# Designing a minibinder against a DUF3307 domain-containing protein

The target is a DUF3307 domain-containing protein from Pseudomonadota.

Target sequence: MAESAYVLFFWLLVGHSIADYGLQTDWLEKHKQRSAWAHLPVAQRINWIFPLTAHASIHAGAVAFATGSITLGLAELSAHWLIDFAKGEGKFGFALDQFLHILCKLAWVAILFV

Starting binder, a 72-residue minibinder: SESVKEAEKAFKDLEKAIESGDPKKMVAAIVDAQLAMAAVKDDDDEDEDEKKELQFKFKKLIMKAFKKFLSQ

The predicted pose of the binder on its target:
């Protein structure tokens, strides 16, 4: 891996960890999942969309900042949203979730340095 | 437990990588520590207070790596 690609990957990993561990409260982690709203009236059951999208947007911002690319920021928004949605639906646990997010960061590096 | 022991080992390896100043070692150790921390979170047999304590340690190590990298 070229030196500059390596530095970018470092910043993507740090940004991810800050967003997931520094900026994700327990409330946000829980309420980005559909299950957190299932016991409420029907009109409120779609509310999971807002915390999930807000969390994914923080990650998108970190990627856009580190890469200088709004396009990769939007790619991260979509990928992070889908991965976290699937994890919240019980499709996999924290280990596979984090592994998939690391793979996304590698993909963004590869796109910029290929 | 096994997951906590693996995370503590990964955190010690990350601390050594940070002190080395080698960006390649730091990146590899961050990936390992991140996955080990995730495995702790998946471990239903672990105490929630222990998980939060390890999460705090991981966050501190990430900030240490960030500061070390900036100083170089």
């Amino acid at each position: 891996m070229a030196e500059s690609a390596y530095v970018l990957f470092f910043w993507l990993l740090v940004g991810h960890s800050i967003a997931d561990y520094g900026l994700q409260t327990d409330w946000l982690e829980k309420h980005k999942q559909r299950s957190a709203w299932a016991h409420l009236p029907v009109a409120q059951r779609i509310n999971w969309i807002f915390p999930l999208t807000a969390h994914a947007s923080i990650h998108a911002g970190a990627v856009a900042f580190a890469t200088g690319s709004i396009t990769l920021g939007l790619a991260e928004l979509s990928a992070h949203w889908l991965i976290d949605f699937a994890k919240g639906e019980g499709k996999f646990g924290f280990a596979l979730d984090q592994f998939l997010h690391i793979l996304c960061k590698l993909a963004w590096v590869a796109i910029l340095f290929v | 437990s096994e997951s906590v022991k693996e995370a503590e080992k990964a955190f010690k390896d990350l601390e050594k990588a940070i002190e080395s100043g080698d960006p390649k070692k730091m990146v590899a150790a961050i990936v390992d520590a991140q996955l080990a921390m995730a495995a702790v979170k998946d471990d239903d047999d672990e105490d929630e207070d222990e998980k939060k304590e390890l999460q705090f340690k991981f966050k501190k190590l990430i900030m240490k790596a960030f500061k070390k990298f900036l100083s170089q």

The structures here are computer models, and every binding outcome is an estimate computed from predicted interfaces; nothing has been measured.

1. The first mutation is K41Q, in the binder's second helix, where Lys41 lies against the target's Phe94. Suppose glutamine sat there instead. Would this become a poorer binder of the target? No, a better one is predicted, and K41Q is carried forward. Gln41 keeps its contact with Phe94 and adds both packing and a hydrogen bond to the target's Tyr21. A likely reason is that a shorter side chain without lysine's positive charge settles more easily between two aromatic residues.

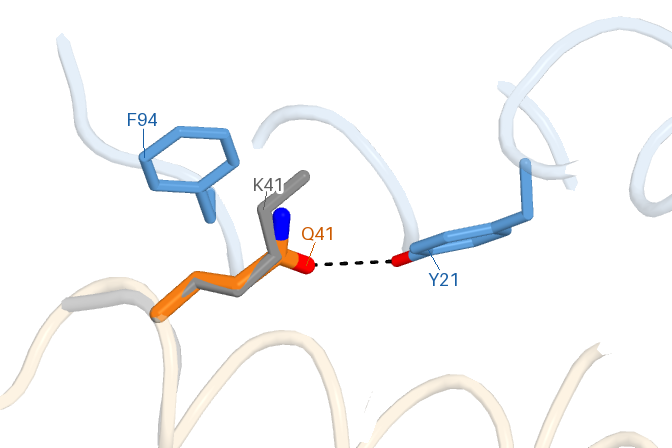
K41Q in close-up, with the old side chain in gray, the new one in orange and the target's Tyr21 and Phe94 in blue. The close-ups each come from a single predicted structure, whose polar contacts are dashed; a bond that most other predictions lack is treated as absent in the text.

2. Binder residue Ala39, also in the second helix, has no lasting contact with the target. Does A39F render the binder less effective at binding the target? Yes, less effective by prediction, so the working design keeps Ala39. The new phenylalanine does reach the target, resting against Ala95. But alanine is a small partner for a large aromatic ring, and the contact may not repay the cost of placing so much greasy bulk there.

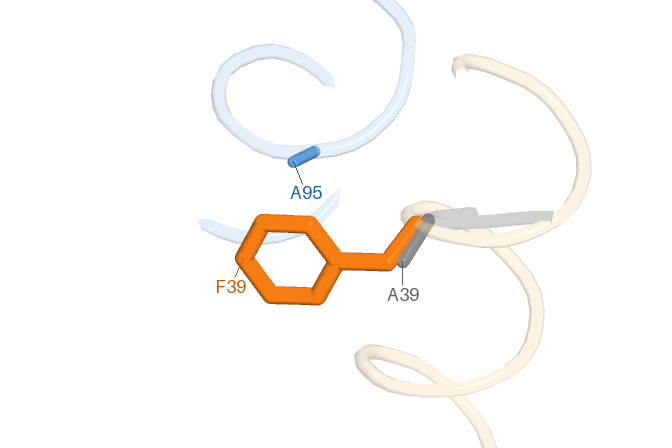
A39F in close-up, with the target's Ala95.

3. This round makes two mutations together, V27F and K52R. In the working design, Val27 on the second helix nestles among the target's Phe9, Phe10 and Leu13, while Lys52 on the third helix forms a salt bridge with the target's Asp26. Statement: the pair would impair recognition of the target. True? True, recognition is predicted to be severely impaired, and neither mutation is kept. The model no longer places the binder reliably, so there are no new contacts to interpret. Phenylalanine is much bulkier than valine, which could crowd a filled pocket, whereas arginine preserves lysine's charge. Still, the two were never separated, so the blame can't be assigned.

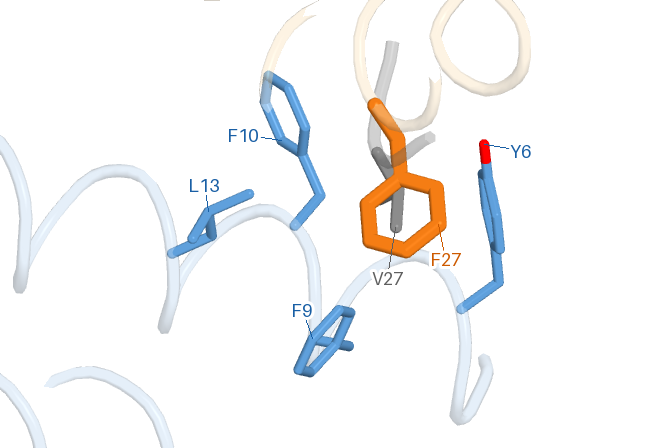
V27F in close-up, with the target's Tyr6, Phe9, Phe10 and Leu13.

4. Lys24, near the start of the second helix, lies along the target's Tyr6. Does K24R reduce the binder's affinity for the target? Yes, predicted affinity decreases, and Lys24 stays. On paper the change looks attractive: Arg24 still touches Tyr6 and gains a salt bridge with the target's Glu3. The contacts don't explain the loss. What they do show is that an extra charge pair in a model need not bring a better predicted binder.

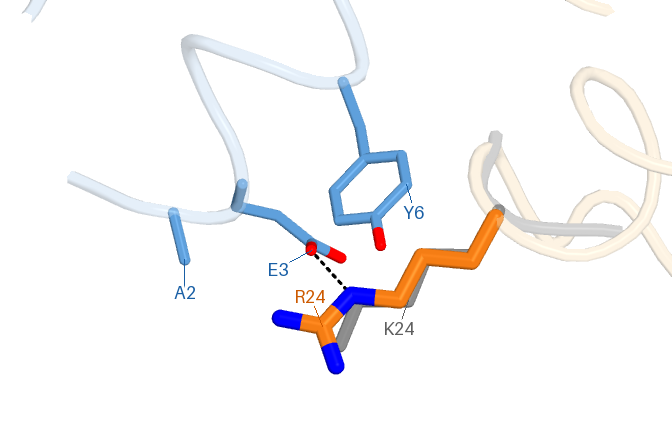
K24R in close-up, with the target's Ala2, Glu3 and Tyr6.

5. Next come D42W and K59Q, made together. Asp42, in the second helix, touches the target's Gly93 and Phe94, and its side chain hydrogen-bonds to the backbone of Phe94 and Ala95. Lys59, in the third helix, rests against Gly22. Tell me what the pair does to affinity for the target. It lowers it sharply, according to the prediction, and the working design is unchanged. The binder again loses a dependable placement, leaving no new contacts to read. Tryptophan can't replace the hydrogen bonds of aspartate's acid group, which may be a large part of the problem, but K59Q was present too and its share is unknown.

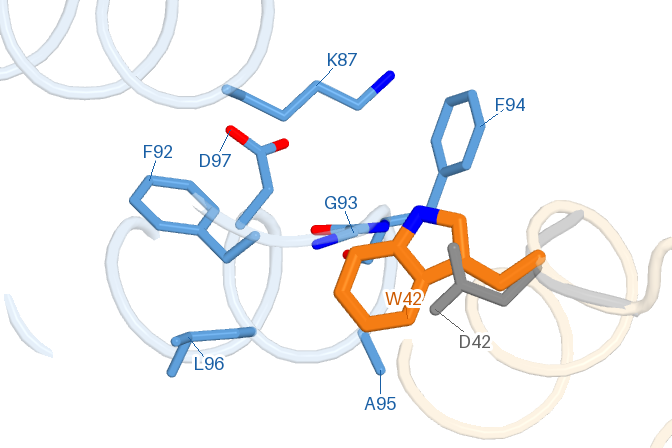
D42W in close-up, the variant laid onto the earlier design's pose, with the target's Lys87, Phe92, Gly93, Phe94, Ala95, Leu96 and Asp97.

6. Gln55, in the third helix, is one of several binder residues gathered around the target's Tyr21. Is the Q55L variant an improvement over the working design for binding the target? No, it's a large step backward in the prediction, and Gln55 remains. Leu55 still touches Tyr21, so the direct contact survives. The damage shows up nearby: Met37 and Gln41 both lose their contacts with Tyr21, including Gln41's hydrogen bond. Perhaps a purely greasy side chain suits this partly polar cluster less well than glutamine does.

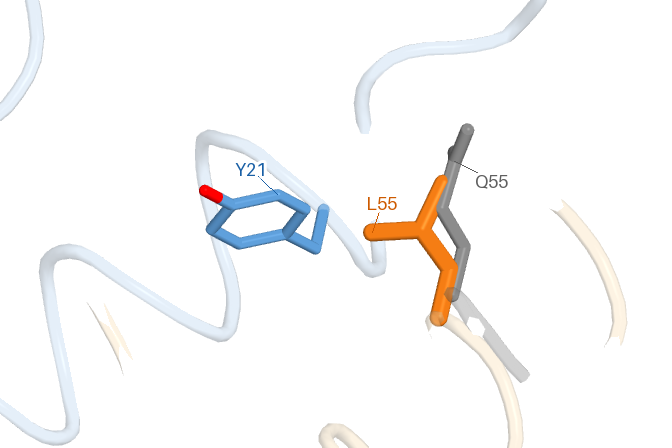
Q55L in close-up, with the target's Tyr21.

7. Pro23 stands near the start of the second helix and only grazes the target's Glu3 and Val7. Suppose P23V were present. Would this binder become a poorer binder of the target? No, a better one is expected, and P23V joins the working design. Val23 settles against Tyr6, Val7 and Phe10, and elsewhere Lys59 picks up a contact with Tyr21. The likely reason is simple: a branched, greasy side chain fits a greasy patch that proline hardly used.

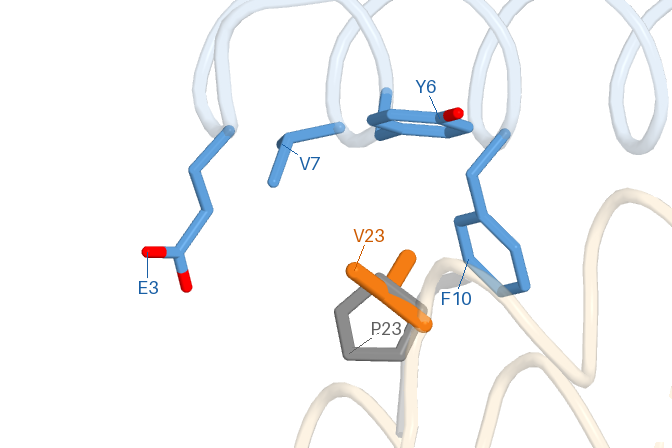
P23V in close-up, with the target's Glu3, Tyr6, Val7 and Phe10.

8. Two third-helix mutations arrive together, K59L and F66A. Lys59 now lies against the target's Tyr21, and Phe66 fills space beside Trp11 and Val14. Does the pair render the binder less effective at binding the target? No, more effective by prediction, and both mutations are carried forward. Leu59 reaches Ile18, Tyr21 and Gly22, while Ala66 keeps Trp11 but gives up Val14. Leucine's greasy side chain plausibly suits its new neighbors better than a charged lysine, though the pair was tested only as a unit, so the gain can't be credited to either one.

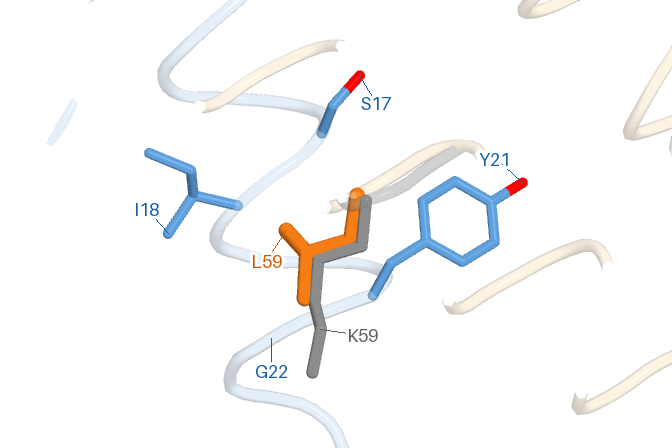
K59L in close-up, with the target's Ser17, Ile18, Tyr21 and Gly22.

9. Met37, in the second helix, is another binder residue touching the target's Tyr21. Statement: M37Y would impair recognition of the target. True? Not true; predicted recognition stays about level, and Met37 is retained. Tyr37 also lies against Tyr21. Around it, Gln41 loses its hydrogen bond and packing to Tyr21, and Leu59 lets go of Gly22. An added aromatic contact may roughly offset those losses.

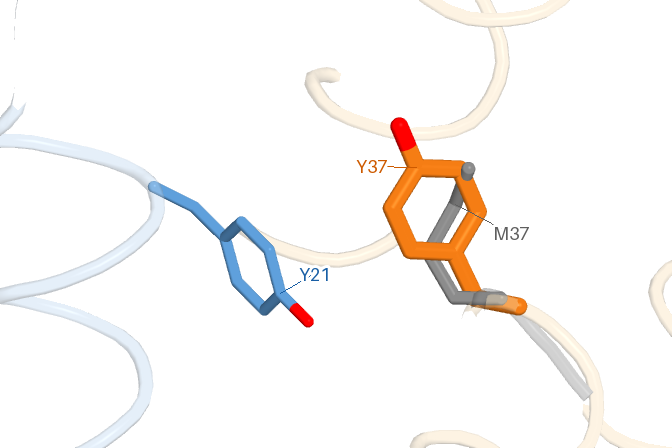
M37Y in close-up, with the target's Tyr21.

10. Back to position 41, where Gln41 hydrogen-bonds to the target's Tyr21 and touches both Tyr21 and Phe94. Does Q41E reduce the binder's affinity for the target? No, predicted affinity seems steady, and glutamine stays in the working design. Glu41 keeps only Phe94; everything to Tyr21 is gone. Since the prediction hardly moves, that hydrogen bond is probably not essential. Glutamate and glutamine are similar in size, and neither carries lysine's positive charge.

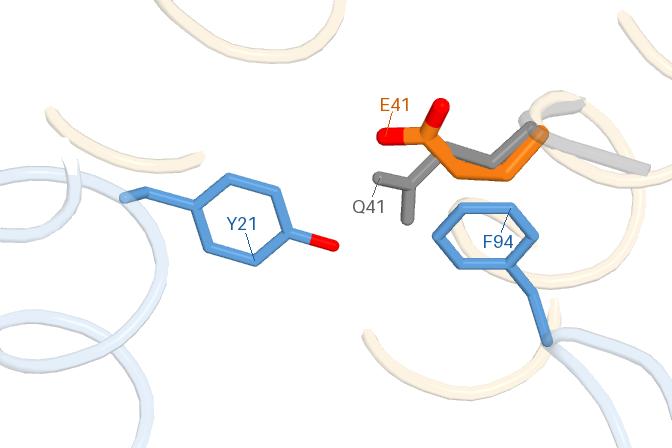
Q41E in close-up, with the target's Tyr21 and Phe94.

11. K24R returns, now with Val23, Gln41, Leu59 and Ala66 all in place. As before, Lys24 lies along the target's Tyr6. Tell me what K24R does to affinity for the target this time. It leaves it about unchanged, by prediction, and Lys24 is kept. Arg24 touches Tyr6 just as lysine did, and this time there is no salt bridge with Glu3. Both side chains are long and positively charged, which fits a neutral swap. Why the earlier test came out worse remains unclear, but the same mutation can evidently score differently in a changed background.

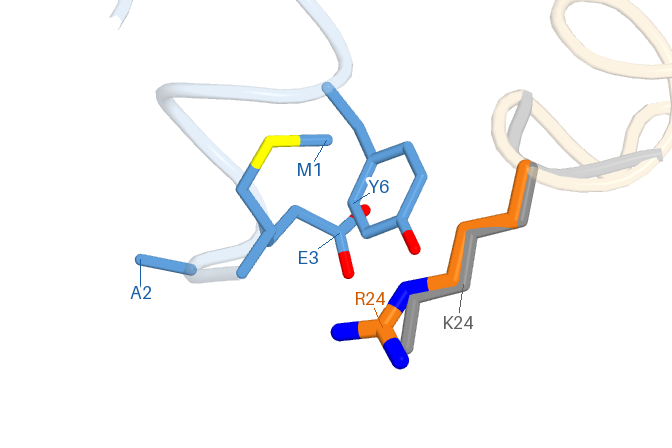
K24R in close-up, with the target's Met1, Ala2, Glu3 and Tyr6.

12. Met26, in the second helix, lies against the target's Phe10. Is the M26Q variant an improvement over the working design for binding the target? No, it's predicted to be about on par, and Met26 stays. Gln26 holds on to Phe10, while nearby Val27 gains a contact with Leu13 and Val31 gains one with Ile102. Glutamine is similar in length to methionine, so it can plausibly cover the same ring despite being more polar.

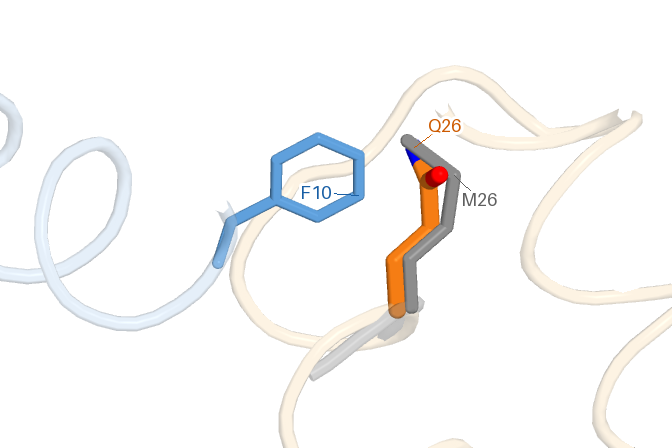
M26Q in close-up, with the target's Phe10.

13. Position 24 gets one more test, this time without a charge: K24Q. Lys24 still has Tyr6 as its target contact. Suppose K24Q were present. Would this binder become a poorer binder of the target? No, about as good as before, in the prediction, and lysine remains. Gln24 also touches Tyr6, though Gln41 loses its packing against Tyr21. A positive charge at position 24 appears to matter little here.

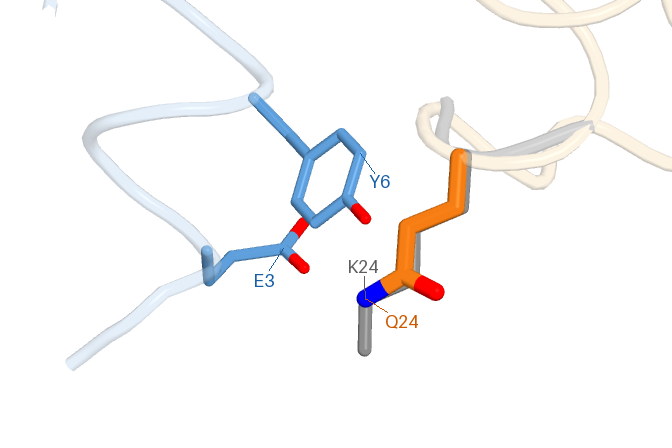
K24Q in close-up, with the target's Glu3 and Tyr6.

14. Ala38, in the middle of the second helix, fits closely against the target's Phe94 and Gln98. Does A38W render the binder less effective at binding the target? Yes, far less effective by prediction, so alanine stays. Trp38 actually touches more of the target: His16, Phe94, Gln98, His101 and Ile102. But the binder's Gln34 loses its hydrogen bonds to His16 and Gln98 and its contact with Ile102, gaining only a hydrogen bond to Ser17. The large ring system probably pushes into space that Gln34 needs.

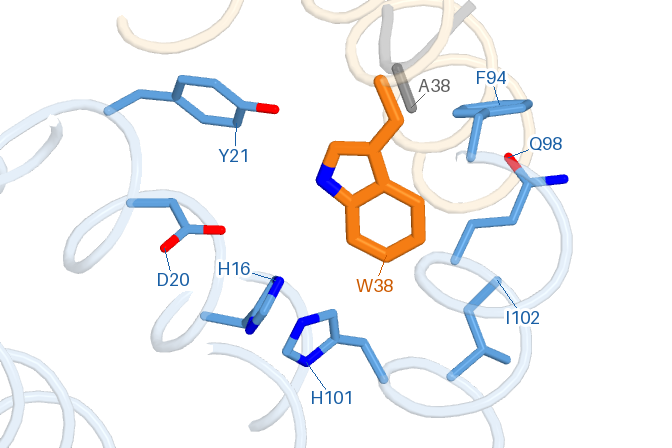
A38W in close-up, with the target's His16, Asp20, Tyr21, Phe94, Gln98, His101 and Ile102.

15. Leu70, near the end of the third helix, leans on the target's Trp11. Statement: L70A would impair recognition of the target. True? Not true; recognition is predicted to hold about steady, and Leu70 is kept. Ala70 has no lasting contact with the target at all. Other binder residues, Ala66 and Phe69, also touch Trp11, so leucine's contribution here may be largely redundant.

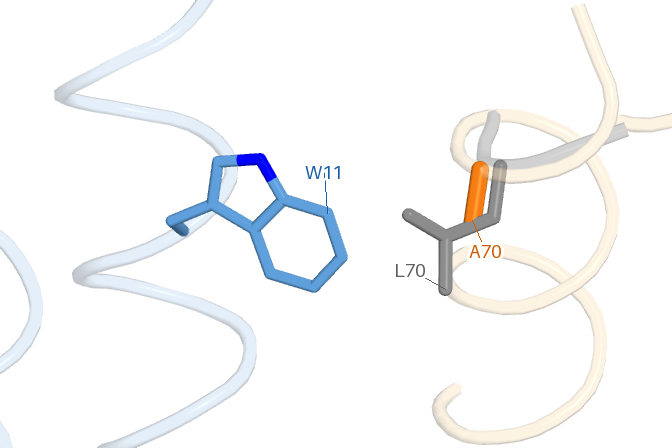
L70A in close-up, with the target's Trp11.

16. Phe69, also in the third helix, sits among the target's Val7, Phe10 and Trp11. Does F69Y reduce the binder's affinity for the target? No, predicted affinity seems about steady, and phenylalanine stays. Tyr69 touches the same three residues. Tyrosine keeps the aromatic ring and adds only a hydroxyl group, which probably explains why so little changes.

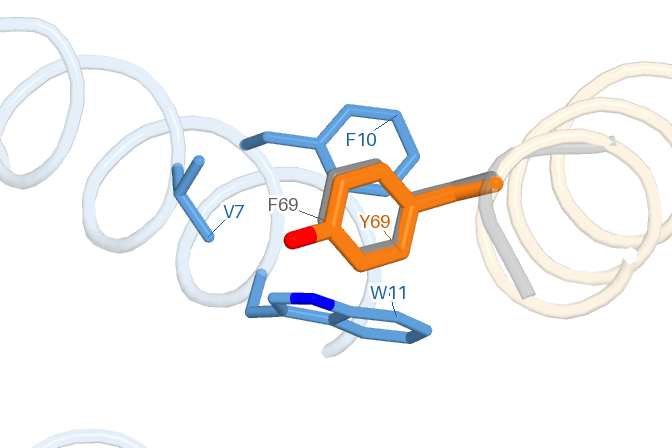
F69Y in close-up, with the target's Val7, Phe10 and Trp11.

The best design overall is therefore the one that entered the ninth round, carrying K41Q, P23V, K59L and F66A. It is predicted to be a far better binder than the starting design, and its modelled interface is confident.

Final binder: SESVKEAEKAFKDLEKAIESGDVKKMVAAIVDAQLAMAAVQDDDDEDEDEKKELQFKFLKLIMKAAKKFLSQ

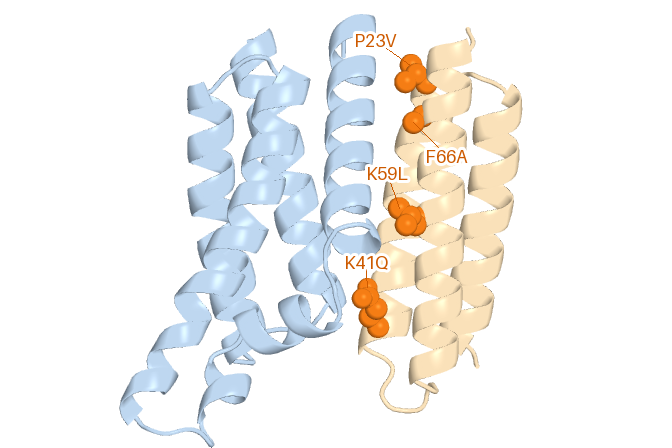
The whole final complex, with the target in pale blue, the binder in pale orange and the side chains that differ from the start as orange spheres.

What does this target want from a binder? The predictions favor two helices that present a mostly greasy face with a few well-placed polar groups.

On the second helix, Val23, Val27, Ile30, Val31 and Leu35 cover a patch that includes the target's Tyr6, Phe9, Phe10, Leu13 and Phe99. Medium-sized greasy side chains suit it. Valine beats proline at position 23, and a bulkier phenylalanine at 27 is a risk, although it was tested only alongside K52R.

Farther along that helix, Ala38 should stay small so that Gln34 can keep its hydrogen bonds to His16 and Gln98. Position 39 also favors alanine over phenylalanine. Asp42 is worth keeping for its hydrogen bonds to the target's backbone, with the caution that its replacement was tested only together with K59Q.

Around Tyr21, the predictions favor glutamine over leucine at position 55, and glutamine or glutamate over lysine at 41. Position 37 accepts methionine or tyrosine. Leucine at 59 and alanine at 66 work as a pair, with their separate effects unknown. Lys52 pairs with Asp26, a sensible match of charges that was never tested on its own.

Some positions are forgiving. In the later background, 24 takes lysine, arginine or glutamine, 26 takes methionine or glutamine, 69 takes either phenylalanine or tyrosine, and 70 can shrink to alanine. The main thing to avoid is judging a mutation by its own new contacts: Trp38 gains several and Leu55 keeps its one, yet both are predicted to be much worse as their neighbors lose their hold.